# A helical minibinder against a Chloroflexota ester cyclase

## The target and its site

The target was an ester cyclase from a Chloroflexota bacterium, possibly a single domain of the full protein.

Target sequence: MAITSAEMKLRQSREATIREHIDAENHHDPDRAVATFSSYQASYDVPSMGEAGQPADANAVRAMWVGIITAFPDIHIEPGPLYHGDNHVFMEVQMTGTQQADFAGIPATGRSFDARVACLYEFEEDQLVCERVYFDFAGIMRQLGVLPM

Starting binder, 90 residues: STVDELAAEIAEAAKLDDEDLATLKNATKRRIKEILLEVDKIIENSGDRDSPEVQELRKEAGLLWAKHLMLYMLQKVRRLKAGEDDDDDN

The two are predicted to dock like this:
């Protein structure tokens, strides 16, 4: 029941990693963001992207982020509270952006989205190994005007 | 830049019909698998996981994975526009 000193220190280290990761993303610095992952594994799991949604290489993660910030130069991630489990940390964020360039074959819309995104950060001790990201893809596409309302 | 090259490749892919887009997506996935198998073979033969040759191949595979993701996303958008169910094959 009581959180030990060691557990508290582990939670503080994990939180610092996540805050650095979000800050890097909000400063549009993919190299800083990738650097917050462990030296042995940098991966995402994005279930809405099916078989293509599990990049497990720093180069893939970096390329994905560079594409996102190029198309959405004002992308912003507003963090929420952190909830600690044994080997993961959960956070909901509010993500906003305006599409100013083509993205994944979708012509620039000039429109904005505002979406709630669930993030599950998987850790091995204090090392971040995977970020799982859950969002309403079709809902975002509707806000951008790509899909009808 | 490498991102600019990827964006140009995706812009050309967006002109493909559904059948040709699926062919390109599947070929991209297949090439990733080929590169990763080659990496495994090189590591097995050399014992060196971090050689320049391995790192260059991993970089190539990573960029192809980003391409594969964007092709998947394009295909998904087309299916949603057509009123089809989301088919993620999971």
């Amino acid at each position: 029941m009581a959180i030990t000193s060691a557990e508290m220190k582990l939670r503080q280290s994990r939180e610092a990693t996540i805050r650095e990761h979000i800050d890097a993303e909000n400063h549009h610095d993919p190299d800083r963001a990738v650097a917050t992952f462990s030296s042995y594994q940098a991966s995402y799991d994005v279930p809405s992207m099916g078989e293509a949604g599990q990049p497990a290489d720093a180069n893939a993660v970096r390329a994905m982020w560079v594409g996102i910030i190029t198309a959405f130069p004002d992308i912003h991630i507003e963090p929420g509270p952190l909830y600690h489990g044994d080997n993961h940390v959960f956070m909901e964020v509010q993500m906003t952006g305006t599409q100013q360039a083509d993205f994944a074959g979708i012509p620039a819309t000039g429109r904005s989205f505002d979406a709630r995104v669930a993030c599950l950060y998987e850790f091995e001790e204090d090392q971040l190994v995977c970020e799982r990201v859950y969002f309403d893809f079709a809902g975002i596409m509707r806000q951008l005007g790509v899909l009808p309302m | 830049s490498t991102v600019d090259e990827l964006a140009a490749e995706i812009a050309e892919a967006a002109k493909l019909d559904d059948e040709d887009l699926a062919t390109l997506k599947n070929a991209t996935k297949r090439r990733i698998k080929e590169i990763l198998l080659e990496v495994d073979k090189i590591i097995e033969n050399s014992g060196d996981r971090d050689s320049p040759e391995v790192q260059e191949l991993r970089k190539e595979a990573g960029l192809l994975w980003a391409k594969h993701l964007m092709l998947y996303m394009l295909q998904k958008v087309r299916r949603l526009k057509a009123g089809e169910d989301d088919d993620d094959d999971n």

The site was a largely nonpolar surface that included the target's Met49, Met64, Phe103, Ala104, Phe137, Met141 and Leu147. It was bordered by a stretch of small residues around the acidic Glu51. The starting binder laid its third helix across this surface, while helices 1 and 2 touched the edges.

All structures and outcomes described here were computed, and none was tested experimentally. Each variant was built from and compared with the template, meaning the best design up to that point. All changes were made in the binder.

## Helix 3 near target residues 52 to 60

Upon the changes Lys59Arg, Trp65Tyr and Met73Leu, the complex was predicted to form far less readily. In the template, Lys59 lay against the target's Asn59. Trp65 covered the target's Ala52, Gln54, Pro55 and Ala60 and hydrogen-bonded to the Ala52 backbone, while Met73 reached the target's Met49, Phe103, Ala104 and Phe137. The variant could not be placed reliably on the target. A smaller ring at 65 or a shorter, branched chain at 73 may have fitted poorly, but the three changes could not be separated.

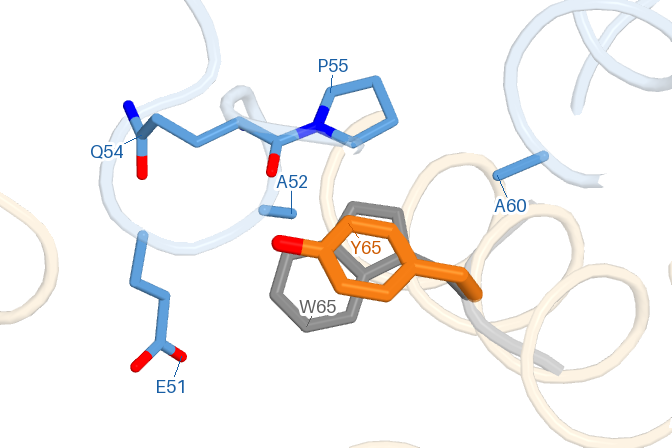
Trp65Tyr overlaid on the template's pose near target Ala52, Gln54, Pro55 and Ala60, with the old side chain in gray, the new one in orange and target residues in blue. In every panel, a dashed line is a polar contact in that particular model; only those that persist from model to model count as bonds in the text.

Predicted engagement of the target by the Gly62Glu variant waned sharply. The binder's Gly62 had only grazed the target's Asp57, Asn59 and Ala60, and with glutamate there the model found no dependable arrangement. Glycine probably allowed a close approach that left little room for a side chain. A negative charge near Asp57 may have added to the cost.

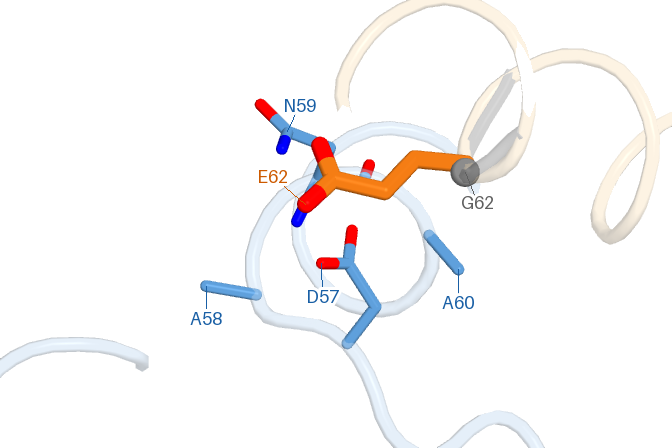
Gly62Glu overlaid on the template's pose beside target Asp57, Asn59 and Ala60.

## Around the target's Glu51

Binding after Tyr72Arg was predicted to be stronger, and this variant became the template. The tyrosine had lain across the target's Met49, Gly50, Glu51 and Ala52, whereas the arginine touched only Met49 and Ala52. The binder also lost the salt bridge from Lys25 to Glu51, the contact of Met73 with Phe137, and the hydrogen bond from Lys76 to the Ser48 backbone. The contacts therefore did not explain the gain. A flexible, positive side chain may have suited the neighborhood of Glu51, although no salt bridge from Arg72 was seen.

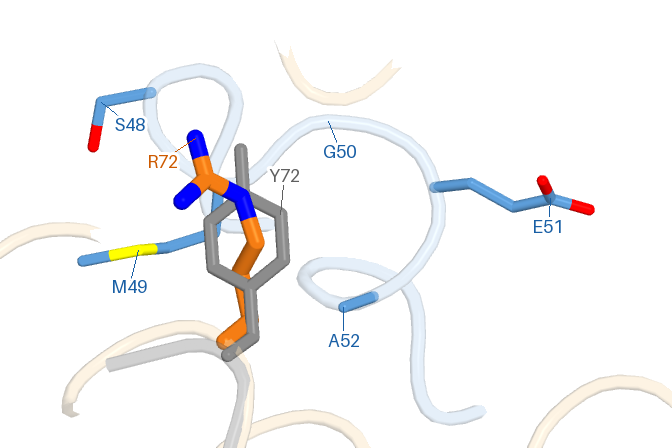
Tyr72Arg beside target Met49, Gly50, Glu51 and Ala52.

Lys29Arg, in helix 2, had essentially no effect on predicted binding and was not retained. The lysine formed a salt bridge with the target's Glu51, which the arginine preserved while also resting against that residue. Either positive side chain appeared adequate.

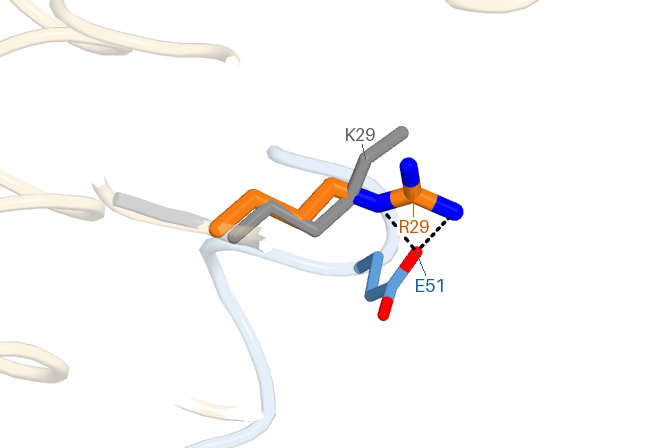
Lys29Arg facing target Glu51.

## The nonpolar face and its margins

Upon Ile10Val, in helix 1, the modelled complex formed about as readily as before, and the template was kept. Both side chains touched the target's Ala104, suggesting that the extra carbon of isoleucine was dispensable. Elsewhere, the binder's Met73 regained the target's Phe137 and its Asp88 hydrogen-bonded to the Glu51 backbone, while its Val77 lost touch with the target's Ile106.

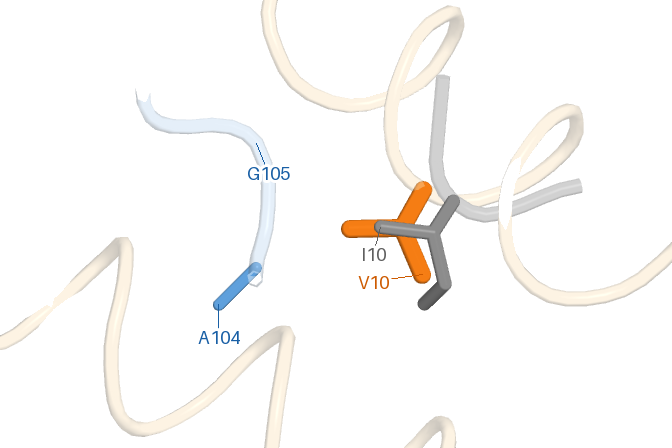
Ile10Val next to target Ala104 and Gly105.

Engagement of the target by the Leu69Val variant waned in the prediction. Leucine had spanned the target's Met49, Ala52 and Met64, and the shorter valine kept the methionines but no longer reached Ala52. New contacts from the binder's Trp65 to Met64 and from its Met73 to Phe137 did not compensate. The position seemed to need leucine's reach, and valine is also less suited to a helix.

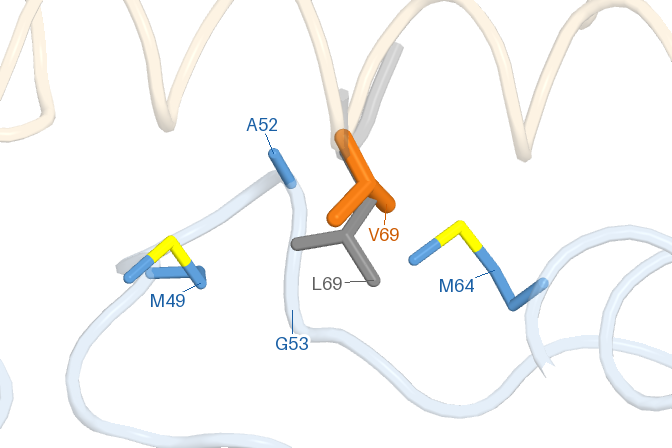
Leu69Val among target Met49, Ala52 and Met64.

Binding after Leu6Gly, Lys59Leu and Met73Gln was predicted to be far weaker, and the variant's position on the target was uncertain. In the template, Leu6 brushed the target's Ala63, Lys59 met its Asn59, and Met73 sat among its Met49, Phe103 and Ala104. Glutamine would bring a polar amide into that nonpolar patch, and glycine could loosen helix 1. Both were plausible causes, but none of the three changes was tested alone.

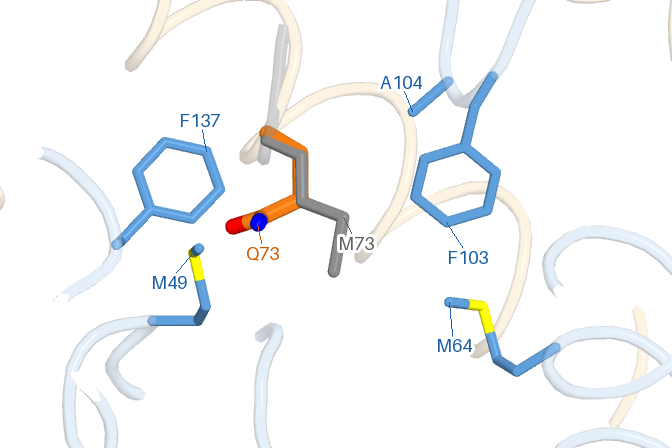
Met73Gln overlaid on the template's pose among target Met49, Phe103, Ala104 and Phe137.

The combination of Lys29Tyr, Leu69Pro and Lys81Leu was computed to be highly unfavorable, and it yielded no trustworthy model of the complex. Tyrosine could not reproduce the salt bridge from Lys29 to the target's Glu51. Proline, which lacks a backbone amide hydrogen, would be expected to distort helix 3 where Leu69 met the target's Met49, Ala52 and Met64. Lys81 had rested against the target's Val146 and Leu147, but any effect of leucine there could not be distinguished.

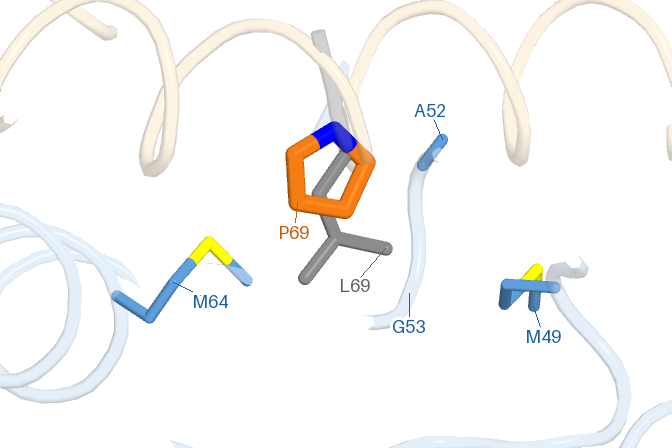
Leu69Pro overlaid on the template's pose near target Met49, Ala52 and Met64.

Upon Leu80Ser, the complex was predicted to form far less readily. Near the end of helix 3, Leu80 had nestled against the target's Phe137, Ala138 and Leu147. With a small, polar serine in its place, the binder had no well-defined position on the target. As this was a single change, it suggested that covering this hydrophobic patch helped anchor the whole helix.

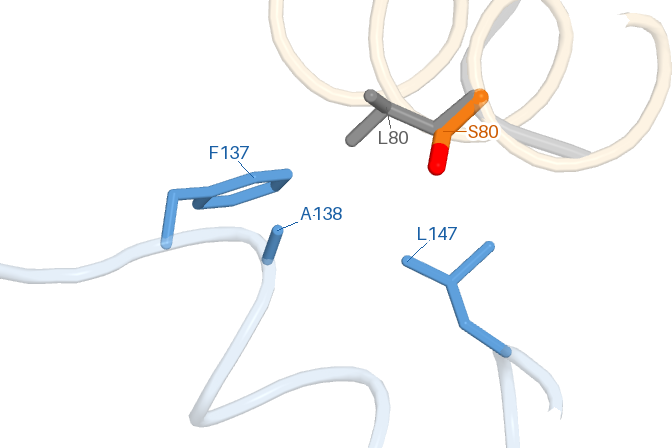
Leu80Ser overlaid on the template's pose facing target Phe137, Ala138 and Leu147.

Modelled engagement of the target by the Gly62Asn variant fell steeply. Whereas glycine had skimmed the target's Asp57, Asn59 and Ala60, asparagine lay against its Ala63, and the binder's Lys59 parted from Asn59. Since both a neutral and an acidic side chain were costly here, crowding was a likelier common explanation than charge.

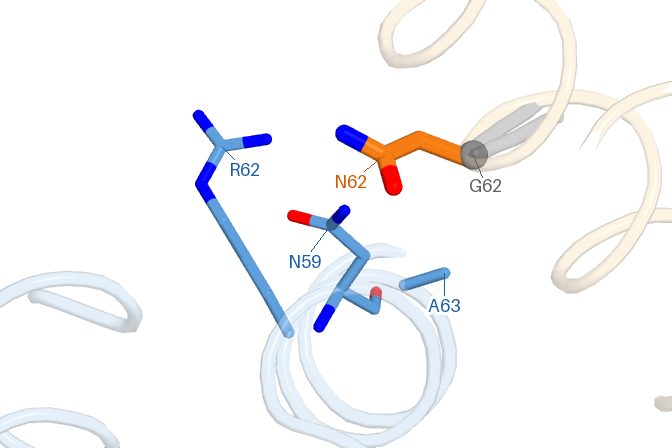
Gly62Asn near target Asn59, Arg62 and Ala63, with the template overlaid on the variant's pose.

## Helix 1 and the adjoining face of helix 3

Binding after Val3Met, Ala7Met and Ile10Val was predicted to be stronger, and all three changes entered the template. Val3 had touched only the target's Val66, but Met3 also reached its Ala63 and Gly67. Ala7 had made no consistent contact, whereas Met7 extended to the target's Gly67, Thr70 and Phe103. Val10 stayed against Ala104. In helix 3, Trp65 gained the target's Glu51 and Ala66 gained its Ala63, while Lys59 and Val77 lost their contacts with Asn59 and Ile106, respectively.

Because Ile10Val alone had been neutral, the gain probably came from one or both methionines. Their long, flexible, nonpolar chains could bridge the gap to a target helix whose small residues left a shallow surface to cover.

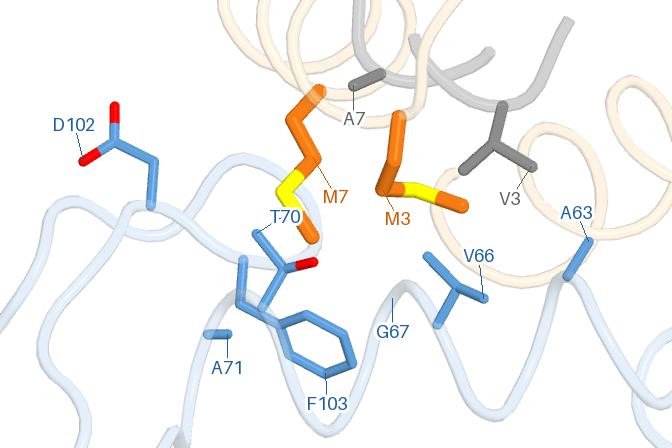
Val3Met and Ala7Met against target Ala63, Val66, Gly67, Thr70 and Phe103.

Trp65Met was strongly unfavorable for predicted binding. The tryptophan had spread over the target's Glu51, Ala52, Gln54, Pro55 and Ala60 and hydrogen-bonded to the Ala52 backbone, but methionine maintained none of these interactions. The binder's Met3 and Met7 also lost the target's Gly67, and Met7 lost Thr70, although Met73 gained Phe137. Hydrophobicity alone was evidently insufficient, and the broad indole ring with its hydrogen-bond donor appeared to matter.

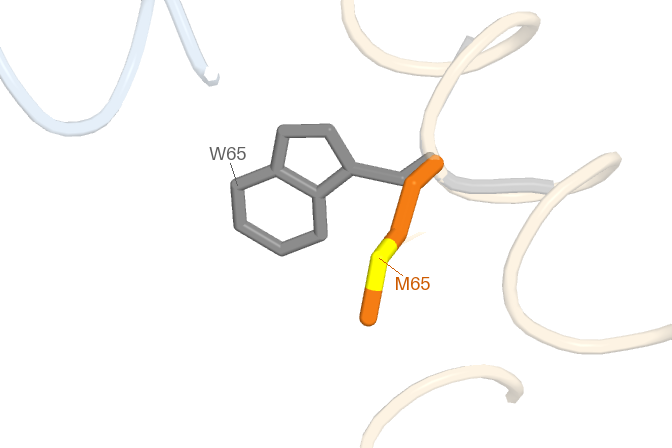
Trp65Met with the template overlaid on the variant's pose, where no target residue lies close enough to be drawn.

Upon Ala14Asp, the modelled complex formed far less readily. Alanine had fitted against the target's Gly105, while aspartate made only glancing contact with Ala104 and Gly105. The binder's Met70 and Met73 both lost Ala104, and Met3 shifted from the target's Ala63 to Thr70. Met73 picked up Phe137. A larger, charged group with no positive partner probably disturbed the fit of this target loop against helices 1 and 3.

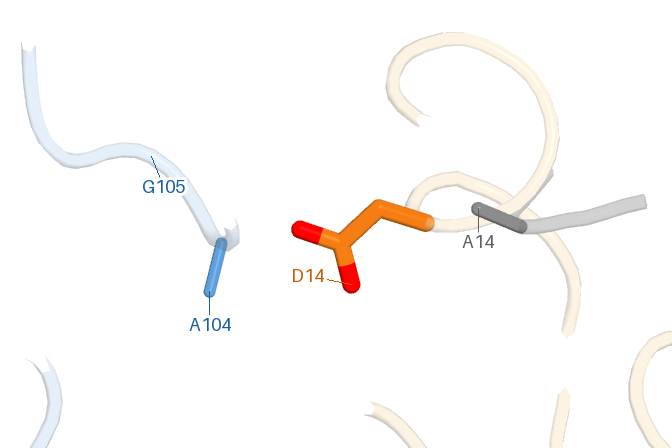
Ala14Asp beside target Ala104 and Gly105.

Engagement of the target by the Met73Thr variant was predicted to weaken greatly, and no reliable binding arrangement emerged. Methionine had reached the target's Met49, Phe103 and Ala104. Threonine is shorter, branched and partly polar, and would be expected to leave that patch poorly filled. This change showed the sensitivity of position 73 in isolation, consistent with the earlier combinations containing leucine or glutamine there.

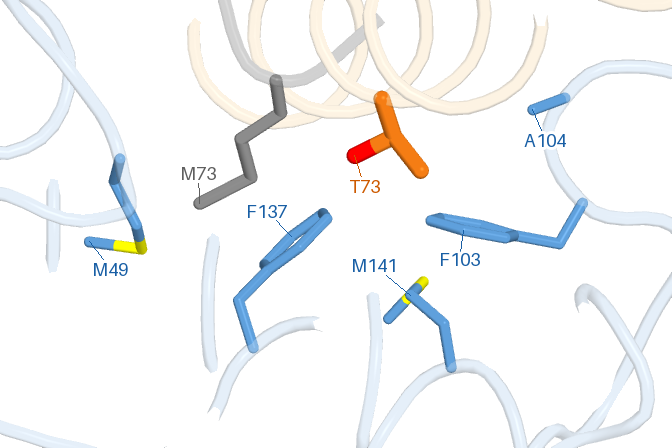
Met73Thr among target Met49, Phe103, Ala104 and Phe137.

## The Glu51 and Gly105 flanks and the surface between them

Binding after Arg72Ile was computed to be far weaker. Isoleucine kept the arginine's contacts with the target's Met49 and Ala52 and added Glu51, and the binder's Met73 gained Phe137. However, the binder's His68 lost a hydrogen bond to Glu51, Trp65 lost touch with the same residue, and Lys76 separated from Met49. A stiff, uncharged side chain may have unsettled the interactions around the glutamate.

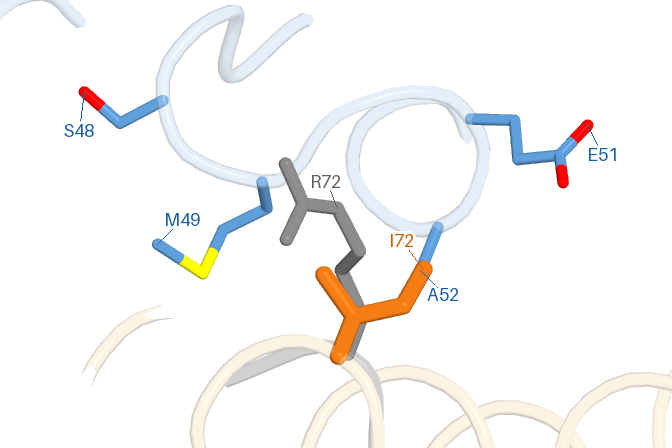
Arg72Ile beside target Ser48, Met49, Glu51 and Ala52.

Ala14Arg was unfavorable in the prediction, though less so than aspartate had been. Arginine retained the contact with the target's Gly105 and extended to its Pro107, so the contacts alone did not account for the decline. With larger residues of either charge faring worse than alanine, a small, neutral side chain seemed to suit this position.

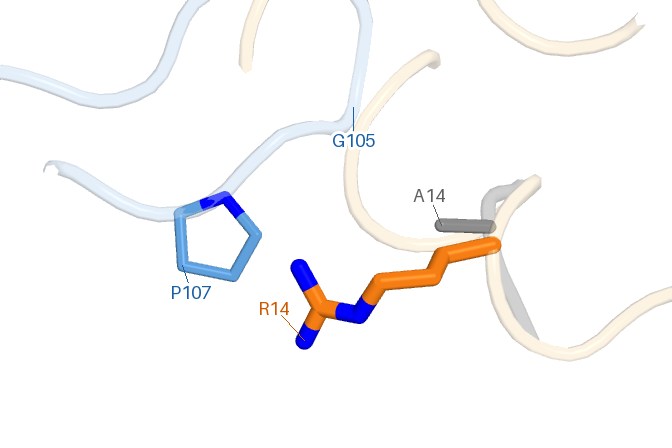
Ala14Arg next to target Gly105 and Pro107.

Upon Met3Ile, Leu6Ala and Arg72Tyr, the complex was predicted to form less readily. Ile3 kept the target's Ala63 and Val66 but lost Gly67, and neither residue at position 6 made lasting contact. Tyr72 again covered the target's Met49 through Ala52, and the salt bridge from the binder's Lys25 to Glu51 returned. Meanwhile, the binder's Lys29 and Trp65 no longer rested against Glu51, and Asp88 lost its hydrogen bond to that residue's backbone. The result agreed with the earlier preference for arginine over tyrosine, although the helix 1 changes may have contributed.

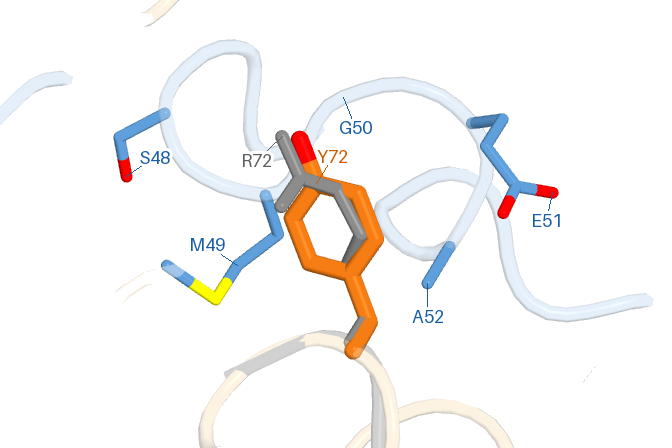
Arg72Tyr beside target Met49, Gly50, Glu51 and Ala52.

Predicted engagement of the target by the variant carrying Ala66Leu, Leu69Gly and Met73Ile dropped markedly, and its placement was unresolved. Ala66 had sat against the target's Ala63, where leucine might be crowded. Glycine removed the side chain that had spanned the target's Met49, Ala52 and Met64, and isoleucine offered less reach than methionine toward Met49, Phe103 and Ala104. Positions 69 and 73 had each proved sensitive alone, so the outcome said little about Leu66.

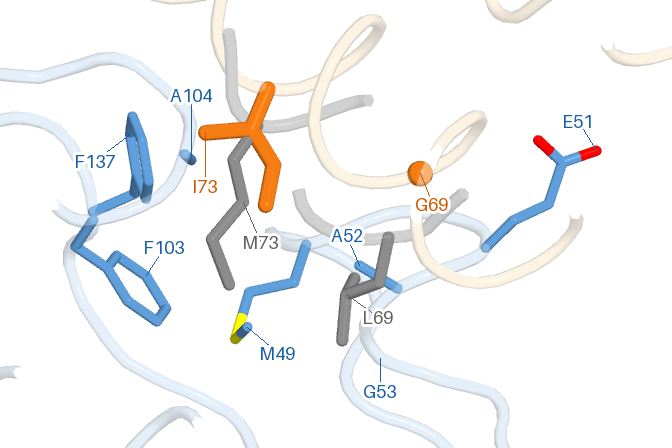
Met73Ile and Leu69Gly near target Met49, Ala52, Phe103 and Ala104.

Binding after Asp4Ser, Leu63Asn and Asp88Asn was predicted to be far weaker, with no credible docked structure. The binder's Asp4 and Leu63 had only brushed the target's Thr70 and Ala63, respectively. Asp88, in the binder's tail, had hydrogen-bonded to the Glu51 backbone. Such modest contacts did not readily explain so large a loss. Replacing a leucine with a polar residue might have disturbed the binder's own fold, but the cause was not isolated.

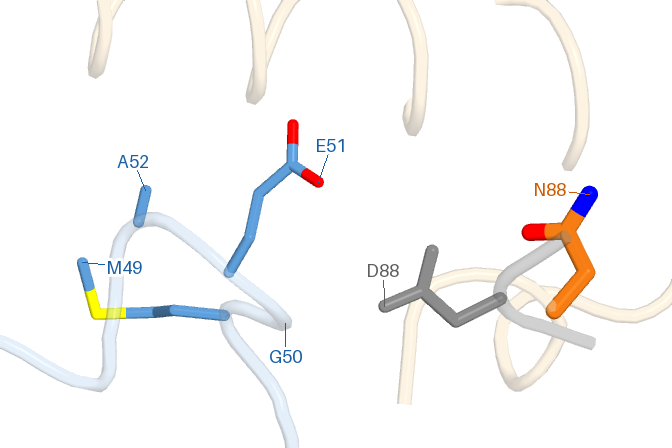
Asp88Asn near target Met49, Gly50, Glu51 and Ala52.

## What the target wants from a binder

The best design overall carried Val3Met, Ala7Met, Ile10Val and Tyr72Arg. It was predicted to bind far better than the starting design, and its interface was modelled with confidence.

Final sequence: STMDELMAEVAEAAKLDDEDLATLKNATKRRIKEILLEVDKIIENSGDRDSPEVQELRKEAGLLWAKHLMLRMLQKVRRLKAGEDDDDDN

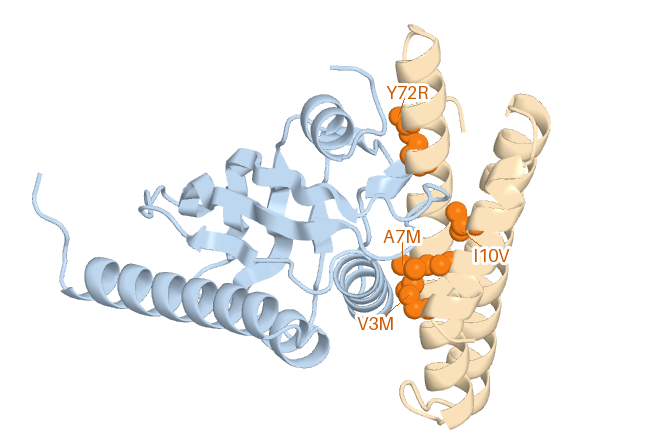
The final complex, with the target in pale blue, the binder in pale orange and the side chains that differ from the start shown as orange spheres.

The predictions favored a helix presenting a run of large nonpolar side chains. The binder's Trp65 supplied a broad ring and a hydrogen bond at the target's Ala52, Leu69 spanned Met49, Ala52 and Met64, Met73 reached Phe103 and Ala104, and Leu80 covered Phe137, Ala138 and Leu147. The binder's Met70, Lys76, Val77 and Lys81 completed this face, although none was varied alone.

Beside the target's Glu51, the predictions preferred arginine to tyrosine or isoleucine at binder position 72 and accepted lysine or arginine at 29. On helix 1, they favored methionines at 3 and 7, introduced together, reaching the target surface from Ala63 to Thr70. Isoleucine and valine served about equally at 10.

The predictions argued against shortening the nonpolar anchors or making them polar, and against enlarging the binder's Gly62 or Ala14, where the two proteins appeared to approach closely. Added contacts were not sufficient in themselves, since at positions 14 and 72 the favored residue touched less of the target than some of its alternatives.